Q: The target is the SRCR domain of mouse SSC5D, a soluble scavenger receptor cysteine-rich protein: LRLVSGPHGCAGRLEVWHGGRWGTVCDDGWDLRDAAVACRELGCGGALAAPGGARFGPGEGPVWMDDVGCGGGEEALRDCPRSPWGRSNCDHTEDAGLVCT

The starting binder is a nanobody: QLQLVESGGGLVQPGGSLRLSCAASGFTFSNLFDAWVRQPHGKGLEYIATINSKGNRIYYSDSVKGRFTISRDNAKNTLYLQMNSLKPEDTAMYYCARLVYEDGELTIYKGQGTQVTVSS

Predicted starting complex, target first:
């Protein structure tokens, strides 16, 4: 995971490394439980916000994750329920972001 | 209503200094980060300095680290940016921004900006 285009290293657009490429996460179903898993995986503490609508600007490349449904206790975002990798009708105006503590 | 008003911009020679101010009104403190954001002509916005409401978490972009200092005076509801060792590359419109978080929703309030021009 990485956060880009934000005010600091623990806030920004969320990007996921999969299949040898960086890609984005769709904001469909994106919530604070999902953000908490991602923040913890990044070493950024807990989640403050789970913004959608490309709040930190649109990304590029594939939309790797969609309909992410974390329970909140997962050790990594990749362990959460989701649509199959790369299966999304989202575009980059719907990119998910992350704000950690 | 909620307002952010920047001041202190101007024309300065390379190596010079400026101090920007941002007066905030109509806000209550809760889960806030304040930031300075700049936009060079014809380019995108760049977050350059960020401070939390307590003033104890401060972040700088690599482009300004060591030259710029963000600070906040909560009694005056004012955000500051001390800019030293200015370079022509620092020429941009400078905005203050307030990032408000509530129930997982991020709202970014931004002022109208103040122009900084660094040229000999």
């Amino acid at each position: 995971l990485r956060l880009v285009s934000g005010p600091h290293g623990c806030a920004g657009r969320l990007e996921v490394w999969h299949g040898g490429r960086w890609g984005t996460v769709c904001d469909d179903g994106w919530d604070l439980r999902d953000a908490a898993v991602a923040c913890r995986e990044l070493g950024c503490g807990g989640a403050l916000a789970a913004p959608g609508g490309a709040r930190f600007g649109p990304g590029e490349g594939p939309v790797w994750m969609d309909d992410v449904g974390c329970g909140g206790g997962e050790e990594a975002l990749r362990d959460c329920p989701r649509s199959p990798w790369g299966r999304s009708n989202c575009d980059h105006t719907e990119d998910a972001g992350l704000v950690c503590t | 209503q909620l307002q952010l008003v920047e001041s202190g911009g101007g024309l300065v020679q390379p190596g010079g200094s400026l101090r920007l101010s941002c007066a905030a009104s109509g806000f209550t403190f809760s889960n806030l980060f304040d930031a300075w954001v700049r936009q060079p002509h014809g380019k995108g916005l760049e977050y350059i300095a960020t401070i939390n409401s307590k003033g104890n978490r401060i972040y700088y972009s690599d482009s300004v680290k060591g030259r710029f200092t963000i600070s906040r005076d909560n009694a005056k509801n004012t955000l500051y940016l001390q800019m030293n060792s200015l370079k022509p590359e620092d020429t941009a419109m400078y905005y203050c921004a307030r990032l408000v978080y509530e129930d997982g929703e991020l709202t970014i309030y931004k002022g109208q900006g103040t122009q900084v021009t660094v040229s000999s």

How does it sit on the target?

A: The structures and binding effects here are all predictions, with no binder made or tested. Numbering runs sequentially along each chain, not by an antibody scheme.

The nanobody's Y47, T50 and Y59 meet the target loop spanning G6, P7 and H8, and its R57 hydrogen-bonds to the backbone of target T101. Binder Y101 rests against target L48 and V99, while binder L106 lies on target P51 and F56 and makes a backbone hydrogen bond to R55.

Q: What does T50W do to the binder?

A: The predicted effect is negative. Threonine sits against target P7 and hydrogen-bonds to its backbone, whereas the tryptophan variant has no reliable placement. The large ring probably cannot fit where a small hydroxyl-bearing side chain does.

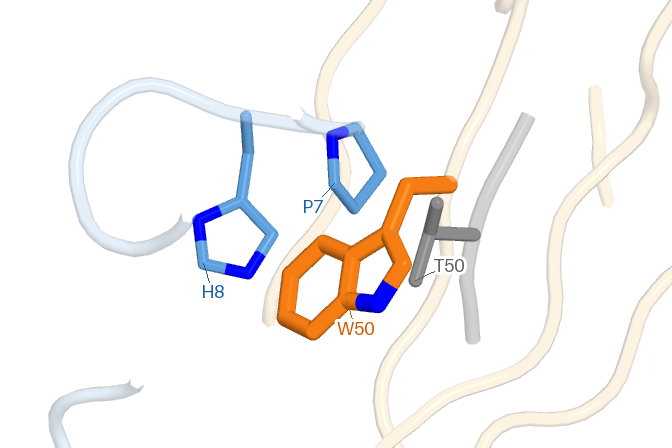
T50W beside target P7 and H8, with the old side chain gray, the new one orange and target residues blue. Here and below, any dashes link polar atoms that lie close in one sampled model; the text follows the consensus of the predictions, so the two can differ.

Q: And Y59A?

A: Predicted affinity is lower. The tyrosine lies against target H8, and with alanine the binding arrangement becomes uncertain. A methyl group likely offers too little surface to replace the ring.

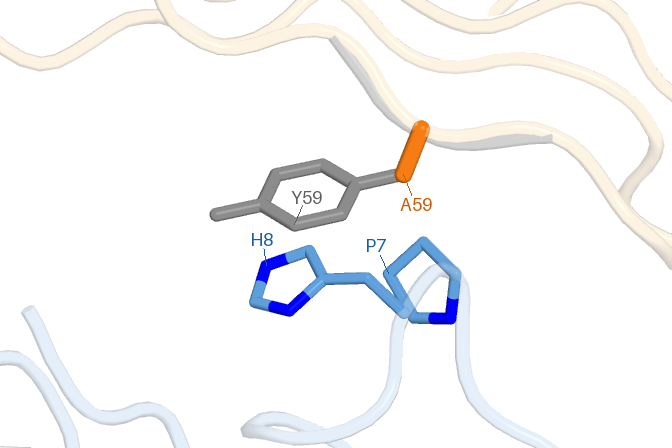
Y59A laid onto the earlier design's pose, with target P7 and H8.

Q: How does L106R fare?

A: It is predicted to impair binding. Leucine covers target P51 and F56, a nonpolar patch that seems a poor home for a charged group. That is an inference, since the arginine variant cannot be placed with confidence.

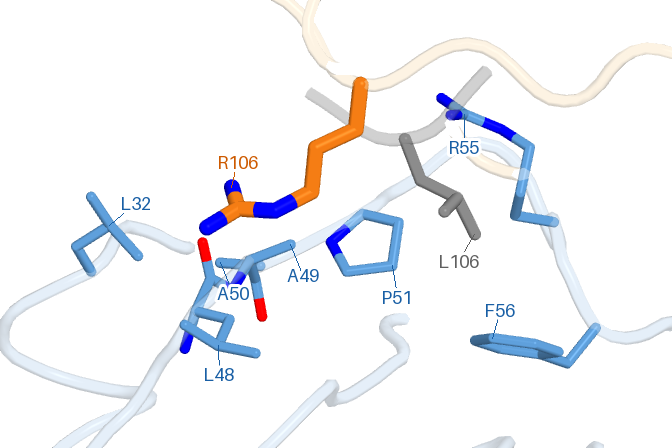
L106R laid onto the earlier design's pose, with target residues including P51, R55 and F56.

Q: What about L106V, which stays nonpolar?

A: That also has a negative predicted effect. No dependable pose emerges, but valine is shorter and branches closer to the backbone, so it may fail to span target P51 and F56.

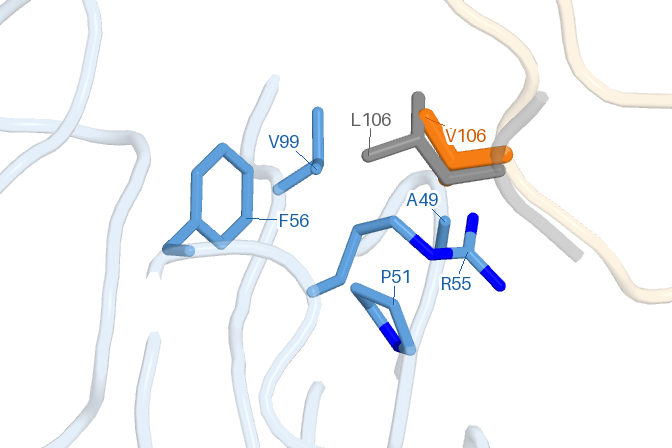
L106V near target P51, R55, F56 and V99.

Q: What happens with binder Y101W?

A: Predicted affinity falls. Tyrosine contacts target L48 and V99, while the tryptophan variant's contacts are unresolved. Its wider ring may be too bulky for that surface.

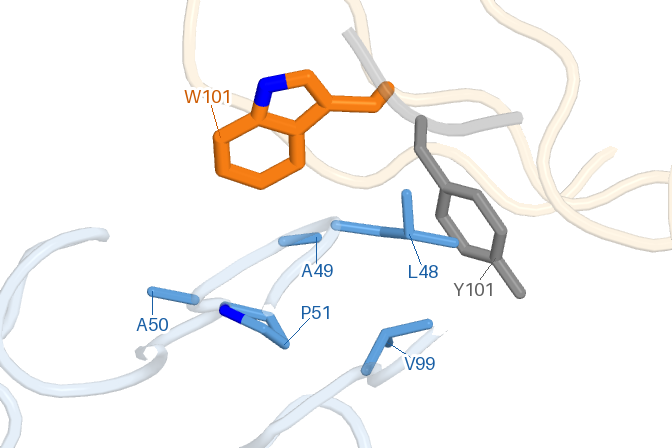
Y101W with target L48, A49, A50, P51 and V99.

Q: And G104W?

A: This mutation is predicted to impair binding. The glycine only grazes the target's L32, L48, A49 and A50, and with tryptophan there is no clear docking position. There may be little room to fill here.

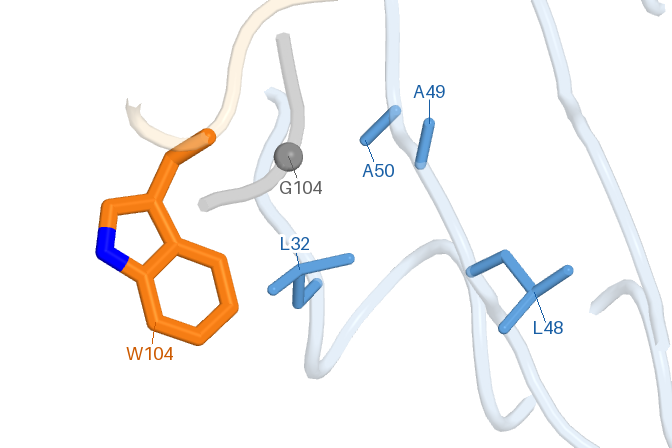
G104W with target L32, L48, A49 and A50.

Q: How about a polar side chain there, G104Q?

A: The predicted effect is again negative. Glycine's light contact gives way to an uncertain pose, even though glutamine is flexible and can form hydrogen bonds.

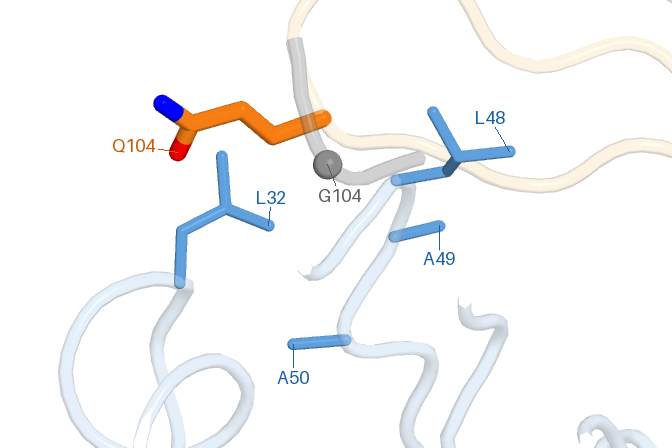
G104Q beside target L32, L48, A49 and A50.

Q: And a branched one, G104I?

A: Predicted affinity is lower here too, with no trustworthy pose. Since aromatic, polar and aliphatic replacements all lose ground, the loop may need glycine's small size or backbone freedom. The starting sequence remains the working design.

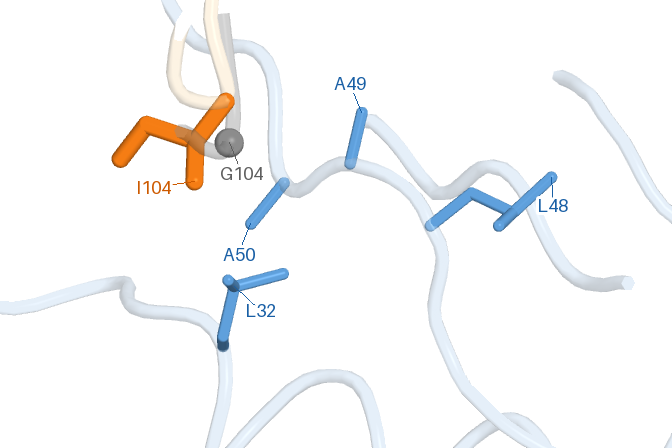
G104I near target L32, L48, A49 and A50.

Q: What does L32Y on the binder do?

A: The predicted effect is strongly positive, and this variant becomes the working design. Neither leucine nor tyrosine touches the target consistently. Elsewhere, binder F33 gains contact with target P7 and binder L106 with target V99, while binder T50 stops packing against P7. The tyrosine may act by shifting the binding loops, but its own contacts do not explain the gain.

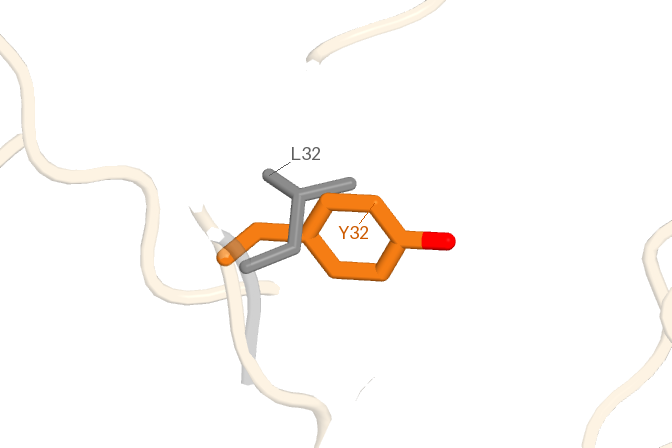
L32Y on the binder, with no target residue close enough to be drawn.

Q: With Y32 in place, how does L106I fare?

A: Predicted affinity is much lower. Isoleucine keeps target P51 and the backbone bond to R55, but loses F56 and V99. Binder T50 trades its hydrogen bond to target P7 for packing, and binder E105 gains a salt bridge to target R55 without rescuing the variant. Leucine and isoleucine are isomers, so shape seems to matter.

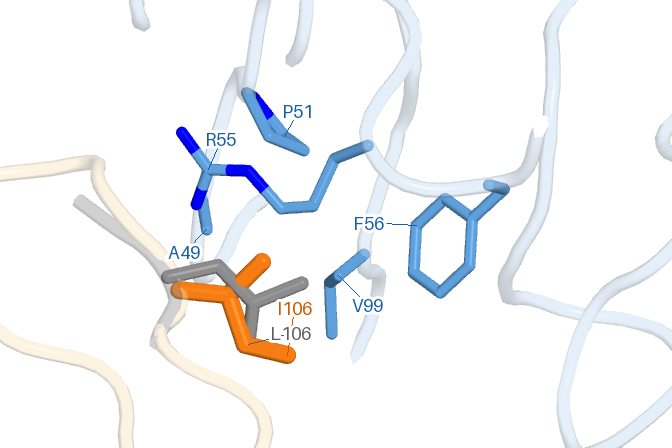
L106I with target A49, P51, R55, F56 and V99.

Q: What about reversing a charge with R57E?

A: It is predicted to impair binding severely. In this working design the arginine only brushes target T101, and glutamate makes no lasting contact. So small a contact change hardly explains the drop, though the lost reach or positive charge may contribute.

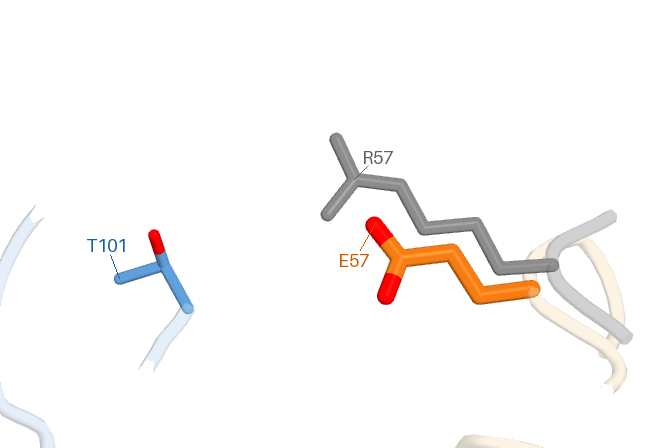
R57E near target T101.

Q: And F33L?

A: The predicted effect is negative. Phenylalanine touches target P7 and V99, while leucine reaches only P7. Binder T50 again swaps its hydrogen bond for packing, and target V99 is now met by binder Y101 instead of L106. The broader ring probably bridges these parts of the target better.

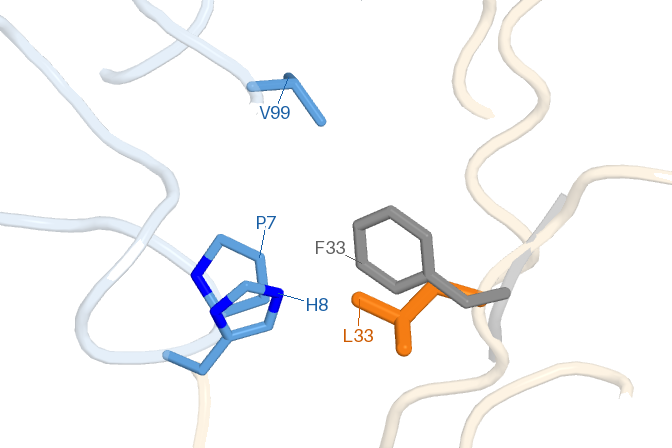
F33L with target P7, H8 and V99.

Q: What comes of Y59T?

A: Predicted affinity drops sharply. Tyrosine here lies against target P7 and H8, and the threonine variant finds no convincing position. Together with Y59A, this suggests that the ring's reach matters and a hydroxyl alone cannot replace it.

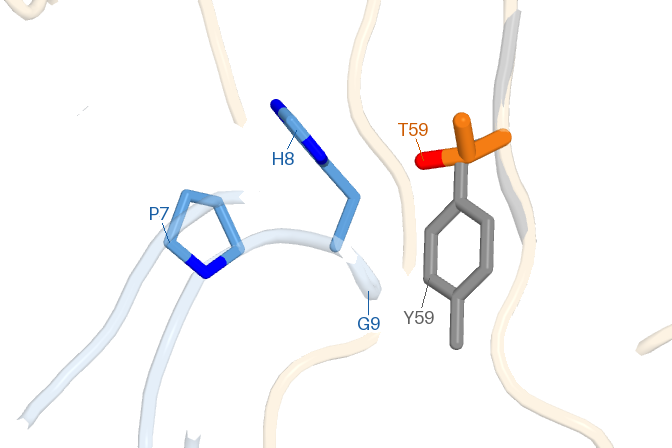
Y59T laid onto the earlier design's pose, with target P7, H8 and G9.

Q: How does binder Y101I fare?

A: It is predicted to improve binding, and it joins L32Y in the working design. Tyrosine at this stage contacts only target L48, while isoleucine covers both L48 and V99. Binder Y32 now settles against those same residues and hydrogen-bonds to target H8, so the smaller side chain may make room for it. The gain comes despite binder F33 and Y59 leaving target P7, and binder G104 losing a backbone hydrogen bond with target A50.

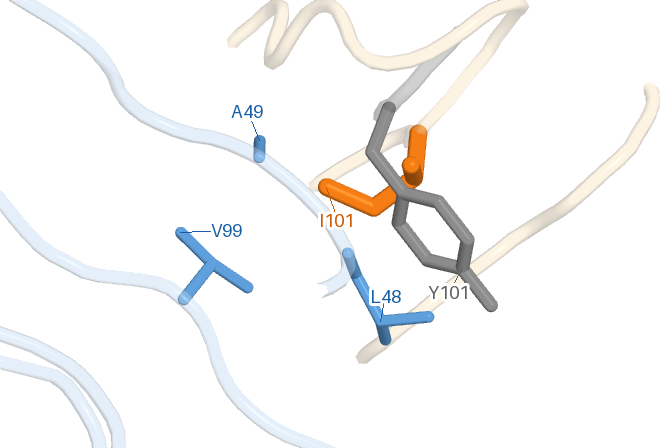
Y101I with target L48, A49 and V99.

Q: From there, what does Y32F do?

A: The predicted effect is strongly negative. Tyrosine hydrogen-bonds to target H8 and the backbone of C100, besides resting on L48 and V99. Phenylalanine holds none of these contacts, and binder R57 loses its bond to target T101. Only the hydroxyl is removed, so it likely anchors the ring.

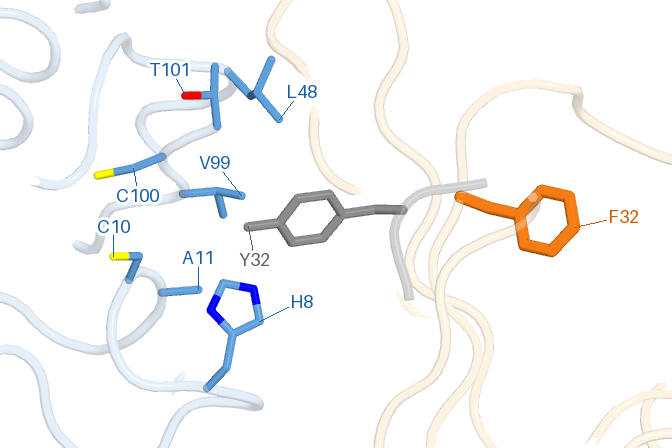
Y32F with target residues including H8, L48, V99 and C100.

Q: And R57I?

A: Predicted affinity is far lower. Arginine's hydrogen bond to the target T101 backbone disappears, and isoleucine makes no stable contact in its place. Binder Y32 also loses target H8, L48 and V99, hinting that these binder positions support each other.

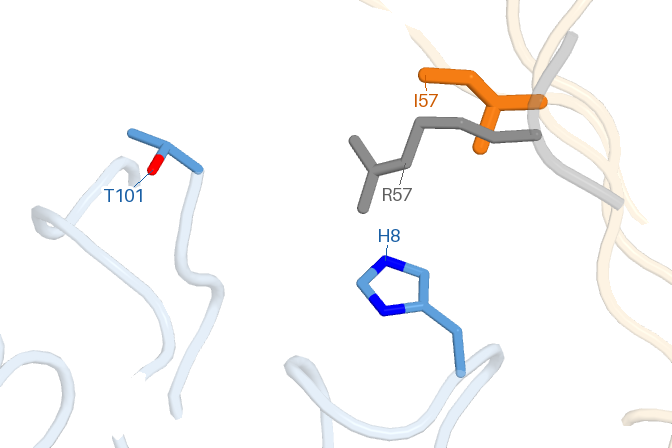
R57I with target H8 and T101.

Q: What about R57Q, which can still donate hydrogen bonds?

A: It too is predicted to impair binding greatly. Glutamine does not keep the bond to target T101, and a new contact between binder I108 and target R55 fails to compensate. Arginine's length, charge or both appear to matter.

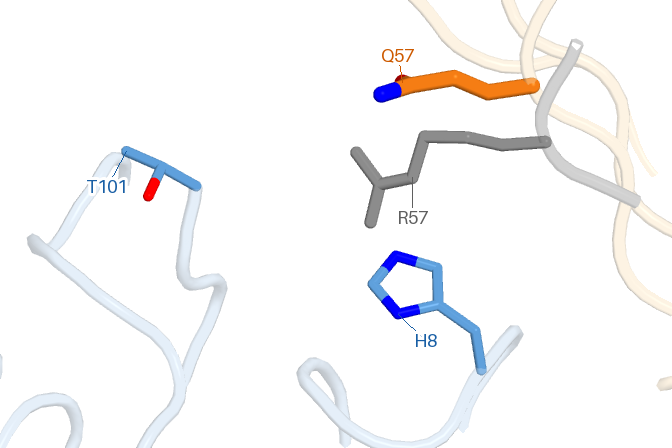
R57Q beside target H8 and T101.

Q: How does L106I behave now that the binder carries I101?

A: Once more the predicted effect is strongly negative. Isoleucine retains target P51 and the bond to R55 but misses F56. Binder G104 regains its backbone bond with target A50, while binder Y32 loses target H8, L48 and V99. Losing F56 is common to both L106I variants, making it a plausible cause.

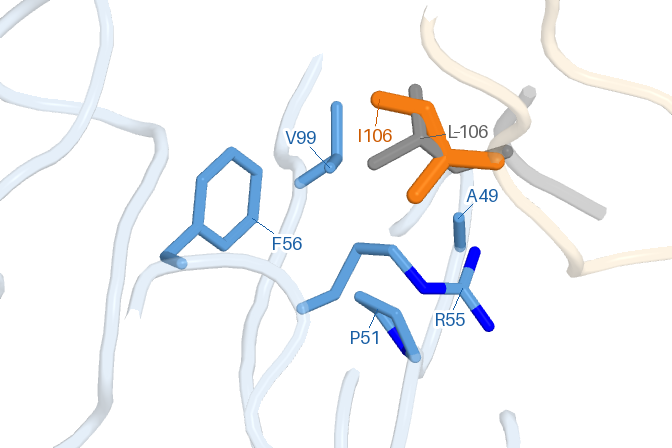
L106I near target A49, P51, R55, F56 and V99.

Q: And Y32R?

A: Predicted affinity is much lower. Arginine keeps neither tyrosine's packing nor its hydrogen bonds, and binder R57 lets go of target T101. A flexible, charged donor apparently cannot stand in for a hydroxyl on a rigid ring.

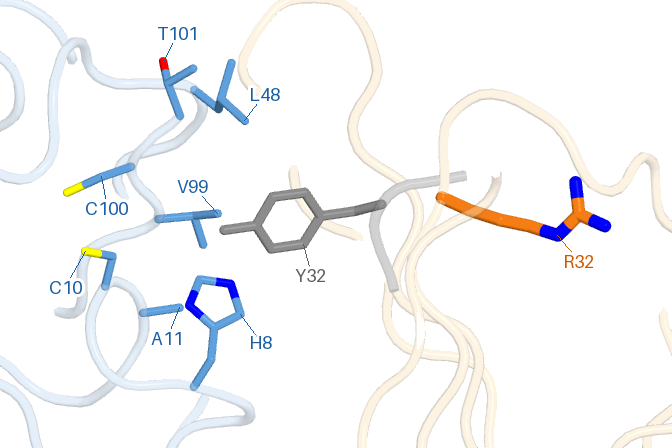
Y32R with target residues including H8, V99, C100 and T101.

Q: Which design comes out best overall?

A: The working design carrying L32Y and Y101I has far higher predicted affinity than the start, and its interface is modelled with confidence. Its sequence is: QLQLVESGGGLVQPGGSLRLSCAASGFTFSNYFDAWVRQPHGKGLEYIATINSKGNRIYYSDSVKGRFTISRDNAKNTLYLQMNSLKPEDTAMYYCARLVIEDGELTIYKGQGTQVTVSS

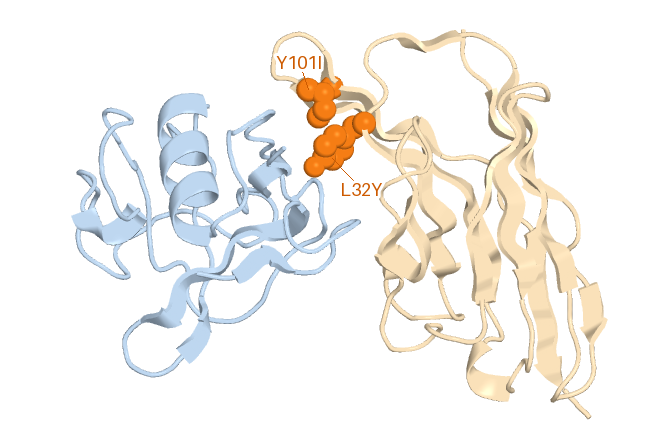
The whole final complex, with the target pale blue, the binder pale orange and the L32Y and Y101I side chains as orange spheres.

Q: So what does this target want from a binder?

A: The predictions favor closely fitted nonpolar contacts, secured by hydrogen bonds. Over target L48 and V99, they favor a compact isoleucine at binder position 101 alongside tyrosine at 32, which also bonds to target H8 and the C100 backbone. Target P51 and F56 are best served by leucine at binder 106, and the target T101 backbone by arginine at binder 57.

Along the target's G6 to H8 loop, they favor a small hydrogen-bonding threonine at binder 50 and aromatic rings at 33 and 59. Binder Y47 and L99 also touch this loop, though no variant probes them.

On the binder, the predictions argue against tryptophan at 50 or 101, replacing glycine at 104, shrinking the rings at 33 or 59, and giving up arginine at 57. Even conservative-looking mutations call for care, since removing the hydroxyl at 32 or moving a branch at 106 carries a large predicted cost.